The site on the Paraburkholderia outer membrane lipoprotein Blc posed a problem of mixed chemistry: a binder had to fit loops rich in aromatic side chains while accommodating polar and charged groups close by. Everything said here about binding, structures and outcomes alike, came from computation rather than measurement.

Target sequence: MELDQYLGRWYELARYDNRFERGCEGVTAEYSRRDDGYIGVKNTCRVGSPDGAARESLGRAKVVPDSGGAKLKVSFWGPFFVGDYWVLDHADDYSWSIVGEPSGRFLWILTRVARPSDSLTETLYKRVAALGYDTSLLRRTAQPG

The starting design was a helical minibinder of 63 residues: GYSKADNILFTLENAKTIEEYELFIKYLEKEWKSGKLSKEISKEQYEEVKKLAKEWLEEKKNQ

Predicted structure:
């Protein structure tokens, strides 16, 4: 995985629901290089609807050595890089990404556009299933038009 | 979602060991006592986070 091509904004297509994103729609994640060598993480949530009030969560990430650039550790609080972020699959052109972590409790489908086609959505659900994940647990995230 | 309290709970939820849980709880209390955290979350949010953290720690100890 090429980190520089992975940077920028991602829209959340679907997720396994979790405490961190409870009540969130219009979810985006934005990744950037920081001057201190960490990857900057800016997660944005629209509370209650895709047009809701914006709330941001800022974090930092670092690449796990010898992971081919596909595994990151993320911190959203203090010096604690406890969040596992594993790019399980991605498009060759970095137009979509499937992200998980070792426990199977978290899963995300990310796209570069807010409202990908139904055909791409179906393809991504099939890829998630082929990776061994239960797609019935995926919650679609409403995105603005 | 995405509140400072949610970030803290995410961190606690991802602790791997009892020692990490205890470290995170000590850090939470230190940041509250110093006044740094009270500028970002309410006392009600802090008490809720602390209550959940203690419950999760007890669950881990019983596993």
């Amino acid at each position: 995985m090429e980190l520089d091509q992975y940077l920028g904004r991602w829209y959340e297509l679907a997720r396994y629901d979790n405490r961190f994103e409870r009540g969130c729609e219009g979810v985006t994640a934005e990744y950037s290089r920081r001057d201190d060598g960490y990857i900057g993480v800016k997660n944005t949530c629209r509370v209650g609807s895709p047009d809701g009030a914006a709330r941001e969560s800022l974090g930092r990430a670092k690449v796990v050595p010898d992971s081919g650039g596909a595994k990151l550790k993320v911190s959203f609080w203090g010096p604690f890089f406890v969040g596992d972020y594993w790019v399980l699959d991605h498009a060759d052109d970095y137009s979509w990404s499937i992200v998980g972590e070792p426990s199977g409790r978290f899963l995300w489908i990310l796209t570069r556009v807010a409202r990908p086609s139904d055909s791409l959505t179906e393809t991504l659900y099939k890829r998630v299933a082929a990776l061994g994940y239960d797609t019935s647990l995926l919650r679609r995230t409403a995105q603005p038009g | 979602g995405y509140s400072k309290a949610d970030n803290i709970l995410f961190t606690l939820e991802n602790a791997k060991t009892i020692e990490e849980y205890e470290l995170f709880i000590k850090y939470l209390e230190k940041e509250w006592k110093s006044g740094k955290l009270s500028k970002e979350i309410s006392k009600e949010q802090y008490e809720e986070v602390k209550k959940l953290a203690k419950e999760w720690l007890e669950e881990k100890k019983n596993q």

Each trial made substitutions in the parent sequence, meaning the best design up to that point. Residues belong to the binder unless assigned to the target.

## Trial 1: L23M

L23, in helix 2, rested against target F80. Replacing it with methionine was predicted to be harmless but no improvement, so the parent sequence stayed. M23 met the same ring, suggesting that either hydrophobic side chain could serve.

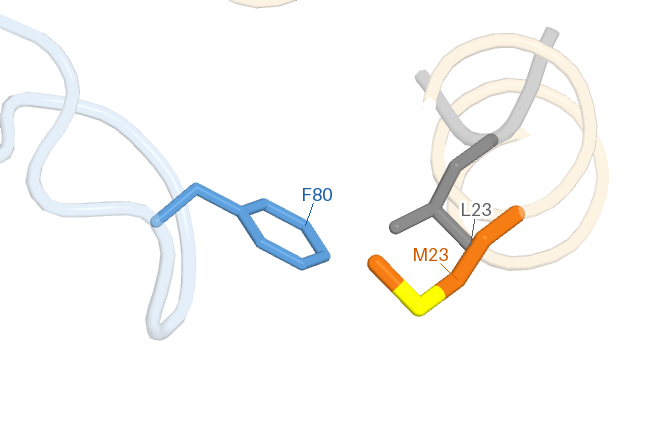
L23M beside target F80, with the old side chain in gray, the new one in orange and the target in blue. In every panel, a dashed line is a polar contact in that particular model; the text follows the consensus of the predictions, so the two can differ.

## Trial 2: Y2L

Y2, in the N-terminal loop, lay against target F20, E21 and C24 and the strand segments N43–C45 and R55–S57, with a backbone hydrogen bond to target F20. Y2L underperformed in silico and was dropped. Leucine reached only target F20, and G1, L9 and F10 also lost contacts. In this background, the broad tyrosine ring probably helped seat the loop.

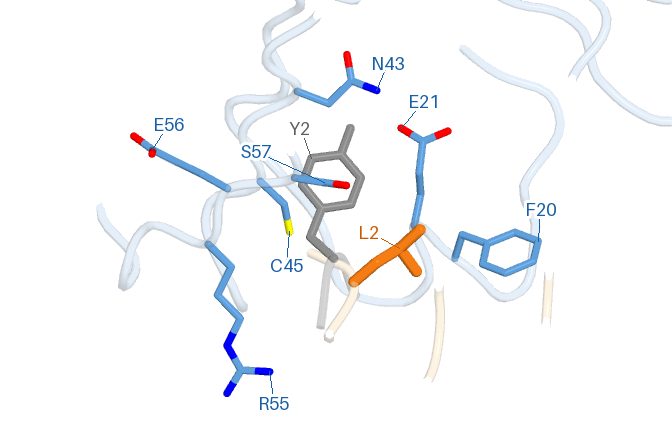
Y2L with target F20, N43, C45, R55 and S57.

## Trial 3: S3A, N14D, K16R

Loop residue S3 grazed target R55, N14 in helix 1 touched target V82, and K16 in the following loop formed a salt bridge with target D84. The predicted effect of substituting all three was negative, and they were discarded. A3 and D14 packed against the same partners, but R16 found no stable contact, and G1 and Y2 lost their backbone hydrogen bonds. Those losses may explain the result, though no substitution could be singled out.

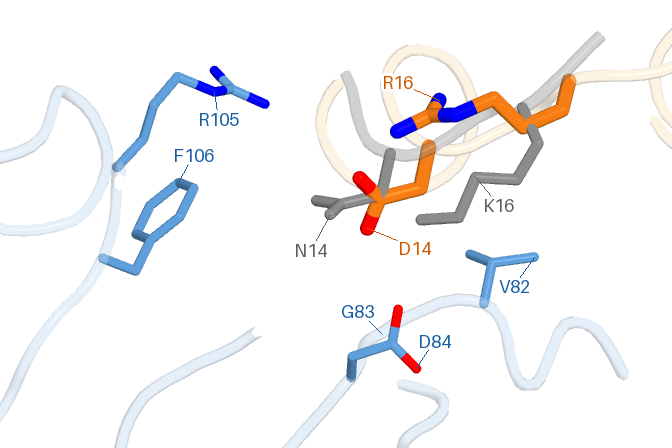
N14D and K16R near target V82, G83 and D84.

## Trial 4: D6M, T11W, E13G

In helix 1, T11 sat among target W77, F80 and V82. D6 skimmed target R19 and F20, and E13 skimmed target R19, R105 and F106. The substitutions were predicted to be very harmful and were rejected. The binder could not be placed reliably. Tryptophan may have crowded the site, or glycine may have loosened the helix.

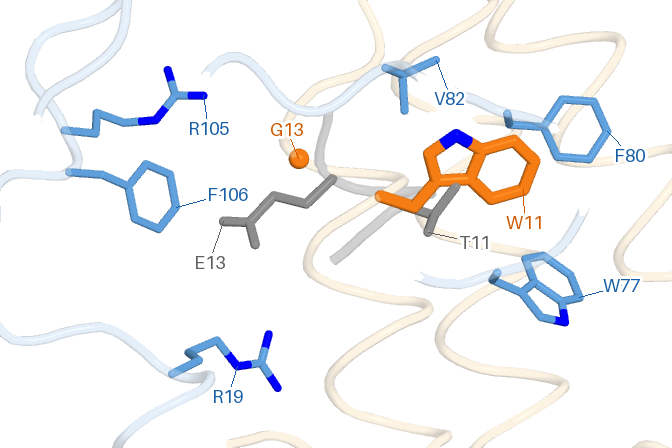
T11W and E13G with target R19, W77, F80 and V82.

## Trial 5: S3E

Glutamate replaced S3, which only brushed target R55. The predicted effect was neutral, leaving the parent sequence unchanged. E3 did form a salt bridge with target R55, but exposed charge pairs compete with water, which may be why it brought no clear gain.

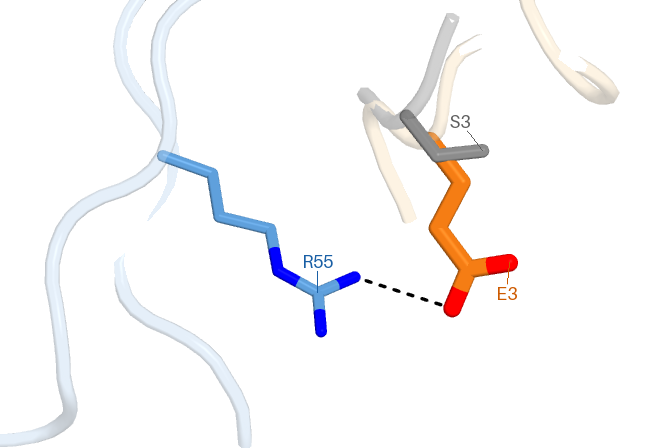
S3E beside target R55.

## Trial 6: Y2V, K16E, F24L

These substitutions removed the Y2 ring from the target strands, reversed the charge of K16 opposite target D84, and shortened F24, which touched target F80 and V82 from helix 2. They were expected to reduce affinity and were not kept. V2 only grazed target R55 and S57, E16 had no lasting partner, and L24 met target W77 and F80. Lost packing and the lost salt bridge were both plausible causes.

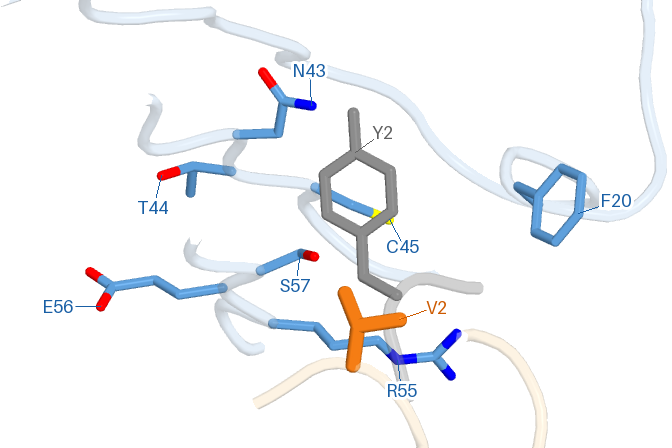
Y2V with target F20, N43–C45 and R55–S57.

## Trial 7: G1L

The backbone of G1 made hydrogen bonds to target R22 and R55. With leucine there, the design matched the parent sequence in silico and did not replace it. L1 instead leaned on target E21, and E31 gained a hydrogen bond to target W77, while the K16 salt bridge disappeared. These and other shifts may have cancelled out.

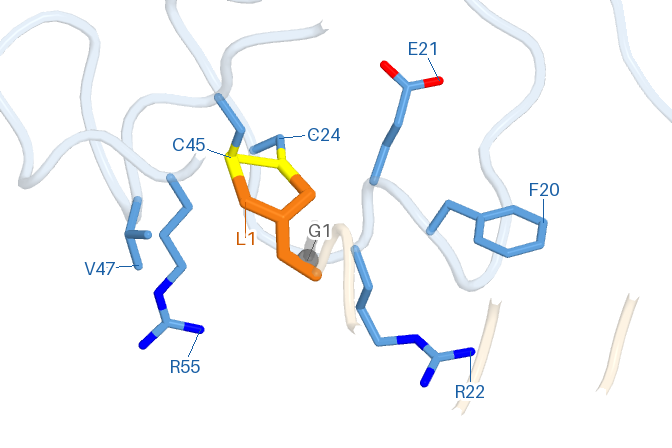
G1L near target E21, R22 and R55.

## Trial 8: L9K, E13R, N14Y

Along helix 1, L9 lay against target R19, E13 lightly touched target R19, R105 and F106, and N14 met target V82. The variant underperformed badly in silico and was discarded. K9 lost steady contact, R13 met target R19 and F20, and Y14 met target F20 and V82, while the N-terminal loop shed hydrogen bonds. Added positive charge near the target's arginines was a possible cause, as was the bulk of Y14.

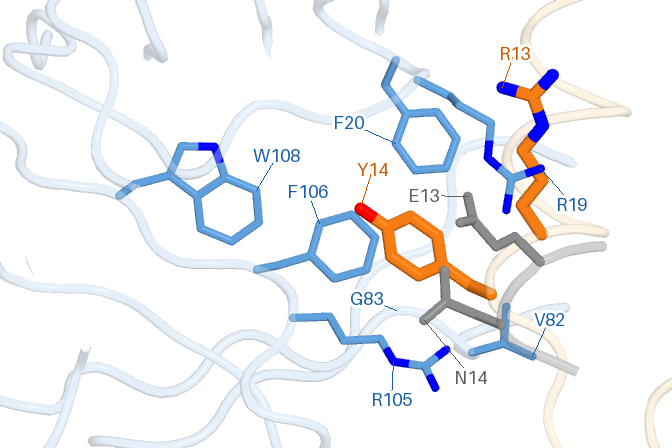
N14Y and E13R with target R19, F20, V82 and R105.

## Trial 9: Y2F, K4R, N14P

Y2 covered the target strands, while in helix 1 K4 grazed target W77 and N14 touched target V82. Together the substitutions were predicted to be harmful, so the parent sequence stood. F2 kept most of the tyrosine's packing, R4 and T11 gained hydrogen bonds to the target backbone, and P14 met target V82 and G83. The contacts did not readily explain the decline, although proline may have strained the helix.

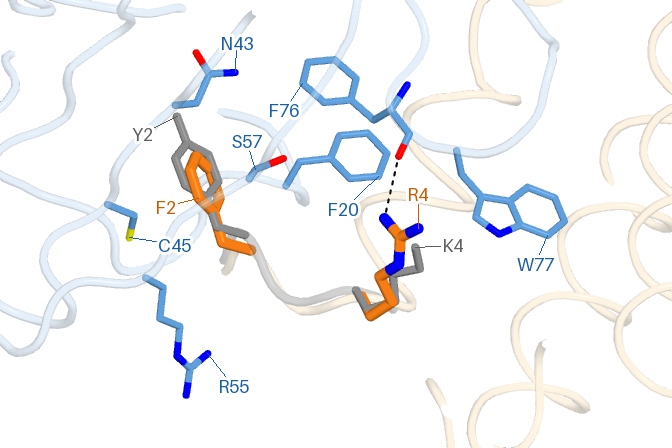
Y2F and K4R with target F20, C45, S57, F76 and W77.

## Trial 10: I8N

Asparagine replaced I8, a helix 1 residue pressed against target W77. The predicted effect was strongly negative, and isoleucine stayed. No dependable binding arrangement emerged. A polar amide was probably a poor substitute for hydrocarbon beside the indole ring, and it may also have disturbed the binder's own packing.

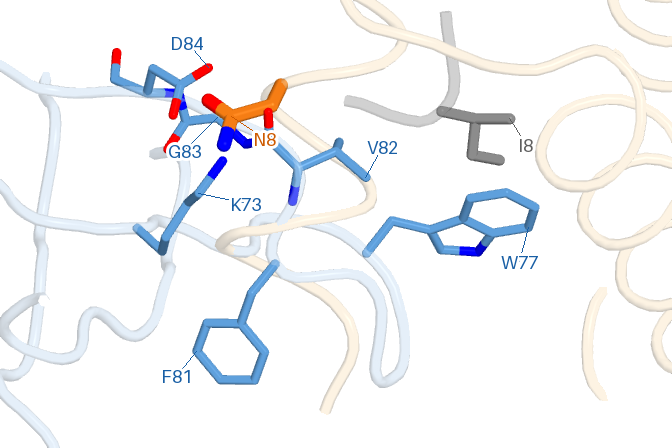
I8N, laid onto the earlier design's pose, near target W77, F81 and V82.

## Trial 11: K4M, I8V, F10W

K4 brushed target W77, I8 packed against it, and F10, also in helix 1, contacted target F20, F76, G83 and F106. This variant outperformed the parent sequence in silico and took its place. M4 still brushed target W77, V8 kept its packing, W10 met target F76 and G83, and L37 gained contact with target W77. Unlike asparagine, valine kept position 8 hydrophobic, and the larger W10 ring may have fitted well, but the credit belonged to the set.

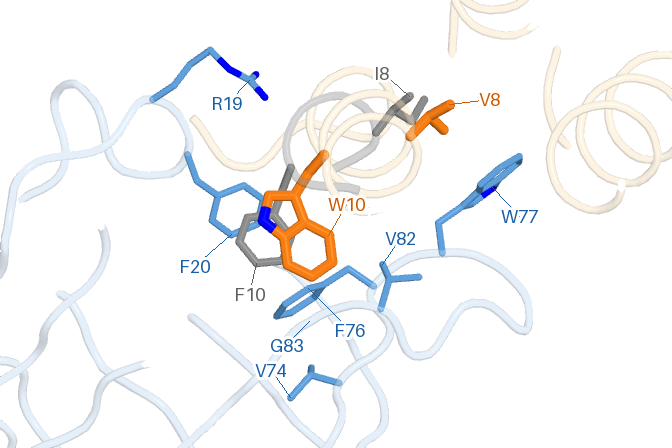
F10W and I8V with target F20, F76, W77 and G83.

## Trial 12: E31Y

In the new parent sequence, E31 of helix 2 lay against target W77. E31Y was expected to reduce affinity and was dropped. Tyrosine touched the same residue, so the contacts left the result unexplained.

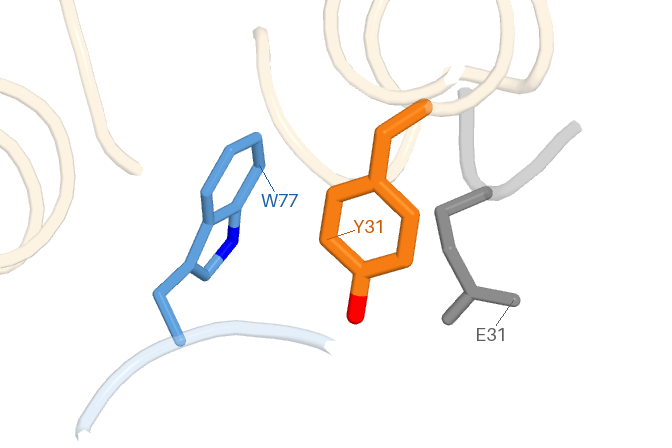
E31Y beside target W77.

## Trial 13: E13D, E20D, L23I

E13 now formed a salt bridge with target R19. In helix 2, E20 skimmed target F80 and V82, and L23 touched target F80. These conservative substitutions underperformed in silico and were not retained. D13 kept the bridge and I23 kept its contact, while D20 had no steady partner. Aspartate and isoleucine favor helices less than the residues they replaced, which may have mattered.

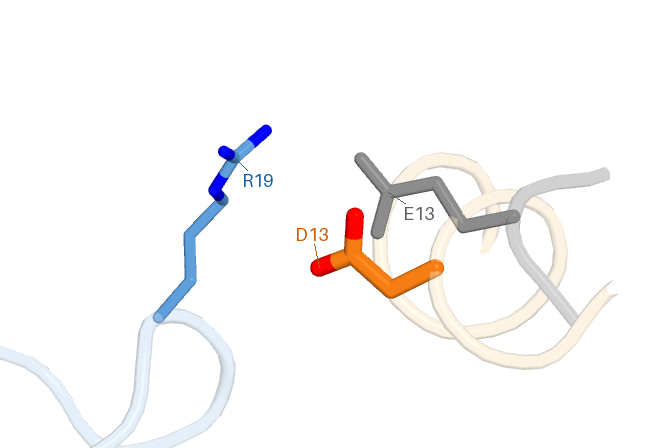
E13D beside target R19.

## Trial 14: A15L

A15, in the loop after helix 1, made only glancing contact with target V82. Leucine was predicted to be helpful, and A15L joined the parent sequence. L15 merely brushed target F80 and V82, while G1, Y2 and L9 lost contacts. The interface offered no clear explanation, though leucine may have filled space at the edge of the hydrophobic patch.

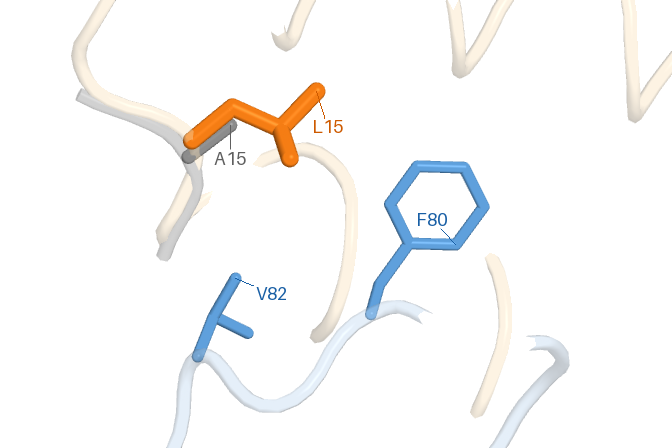
A15L near target F80 and V82.

## Trial 15: L23M

L23 still rested on target F80 when methionine was tried in the updated parent sequence. Again no change in affinity was expected, and leucine stayed. M23 touched that ring only lightly, and G1 regained its hydrogen bond to target R55. Close packing here appeared to be optional.

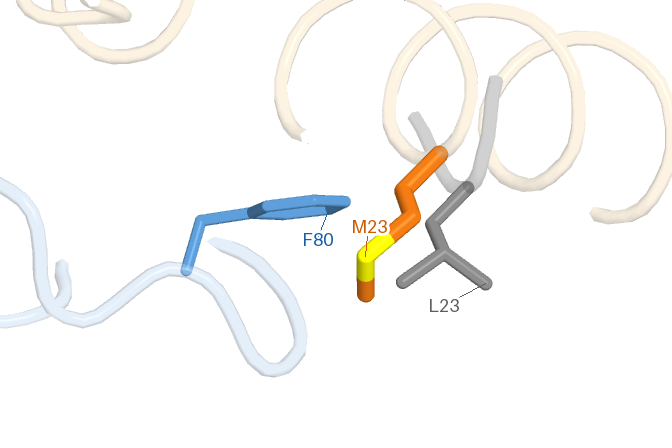
L23M beside target F80.

## Trial 16: L9A

By this point L9 in helix 1 only grazed target R19. Trimming it to alanine was predicted to be harmless, with no gain to carry forward. A9 made a similarly faint contact, suggesting that leucine contributed little there.

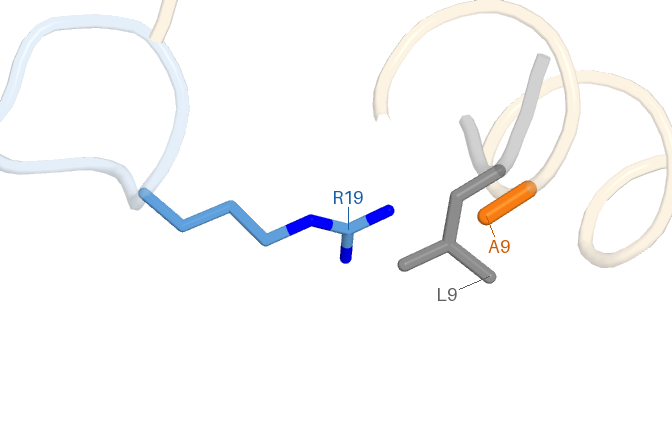
L9A near target R19.

## Trial 17: Y2F, F24L, L37N

Y2 lay on target C24 and the strands, F24 on target W77 and F80, and L37 of helix 3 on target W77. The substitutions were expected to reduce affinity sharply and were rejected. F2 retained only target C45 and S57, while L24 kept its partners. N37 scarcely reached target W77, and E31 lost it. Poorer hydrophobic cover for that tryptophan would echo I8N, but L37N was not tested alone.

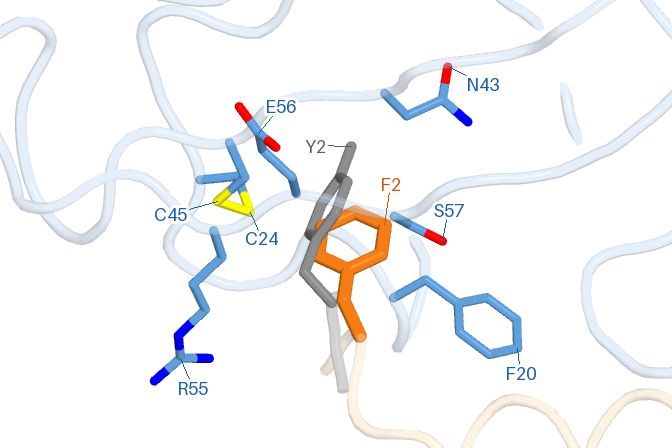
Y2F with target C24, N43, C45 and R55–S57.

## Trial 18: Y2V

Valine alone replaced Y2, which spanned target C24, N43–C45 and R55–S57. The predicted effect was neutral, and tyrosine stayed. V2 packed only against target F20, much as leucine had in trial 2, so these contacts did not explain the different outcomes. The substitutions adopted since then may have made the binder less dependent on this loop.

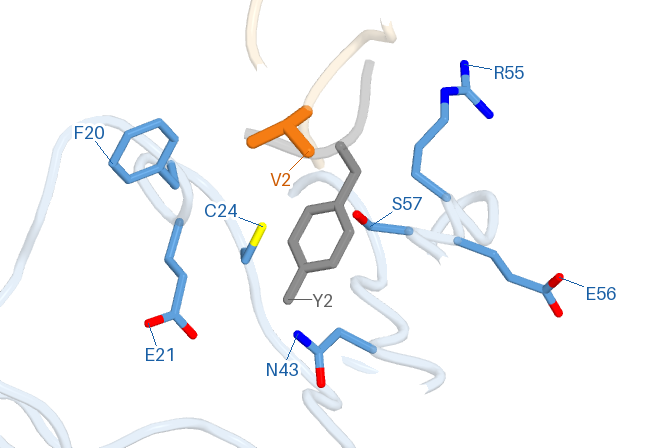
Y2V with target F20, C24, N43 and R55–S57.

## The resulting design

The best design overall carried K4M, I8V, F10W and A15L: GYSMADNVLWTLENLKTIEEYELFIKYLEKEWKSGKLSKEISKEQYEEVKKLAKEWLEEKKNQ

It far outperformed the starting design in silico, and its interface was predicted with confidence.

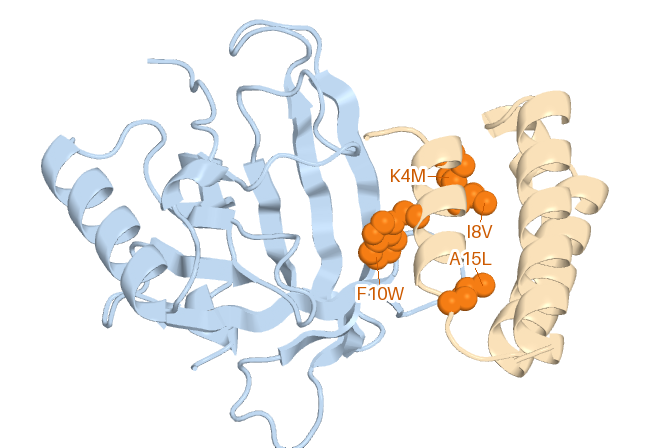
The final complex, with the target in pale blue, the binder in pale orange and side chains that differ from the start as orange spheres.

## What the target wanted

The predictions favored hydrophobic cover for the target loop from F76 to F80. M4, V8, F24, Y27, L28, E31 and L37 surrounded target W77, while T11, L23, F24 and Y27 met target F80. The favored combination had an aliphatic residue at position 8, a large aromatic at position 10 against target F20, F76, V82 and G83, and leucine at position 15. N7 supplied a hydrogen bond to target S57, and acidic E13 a salt bridge to target R19. Tyrosine at position 2 covered the target strands most fully, although valine was tolerated in the final background.

The predictions argued against a polar amide at position 8 and tyrosine at position 31. With less certainty, because they came in combinations, they also disfavored asparagine at 37, bulk at 11, positive charge at 9 and 13, and glycine or proline in helix 1.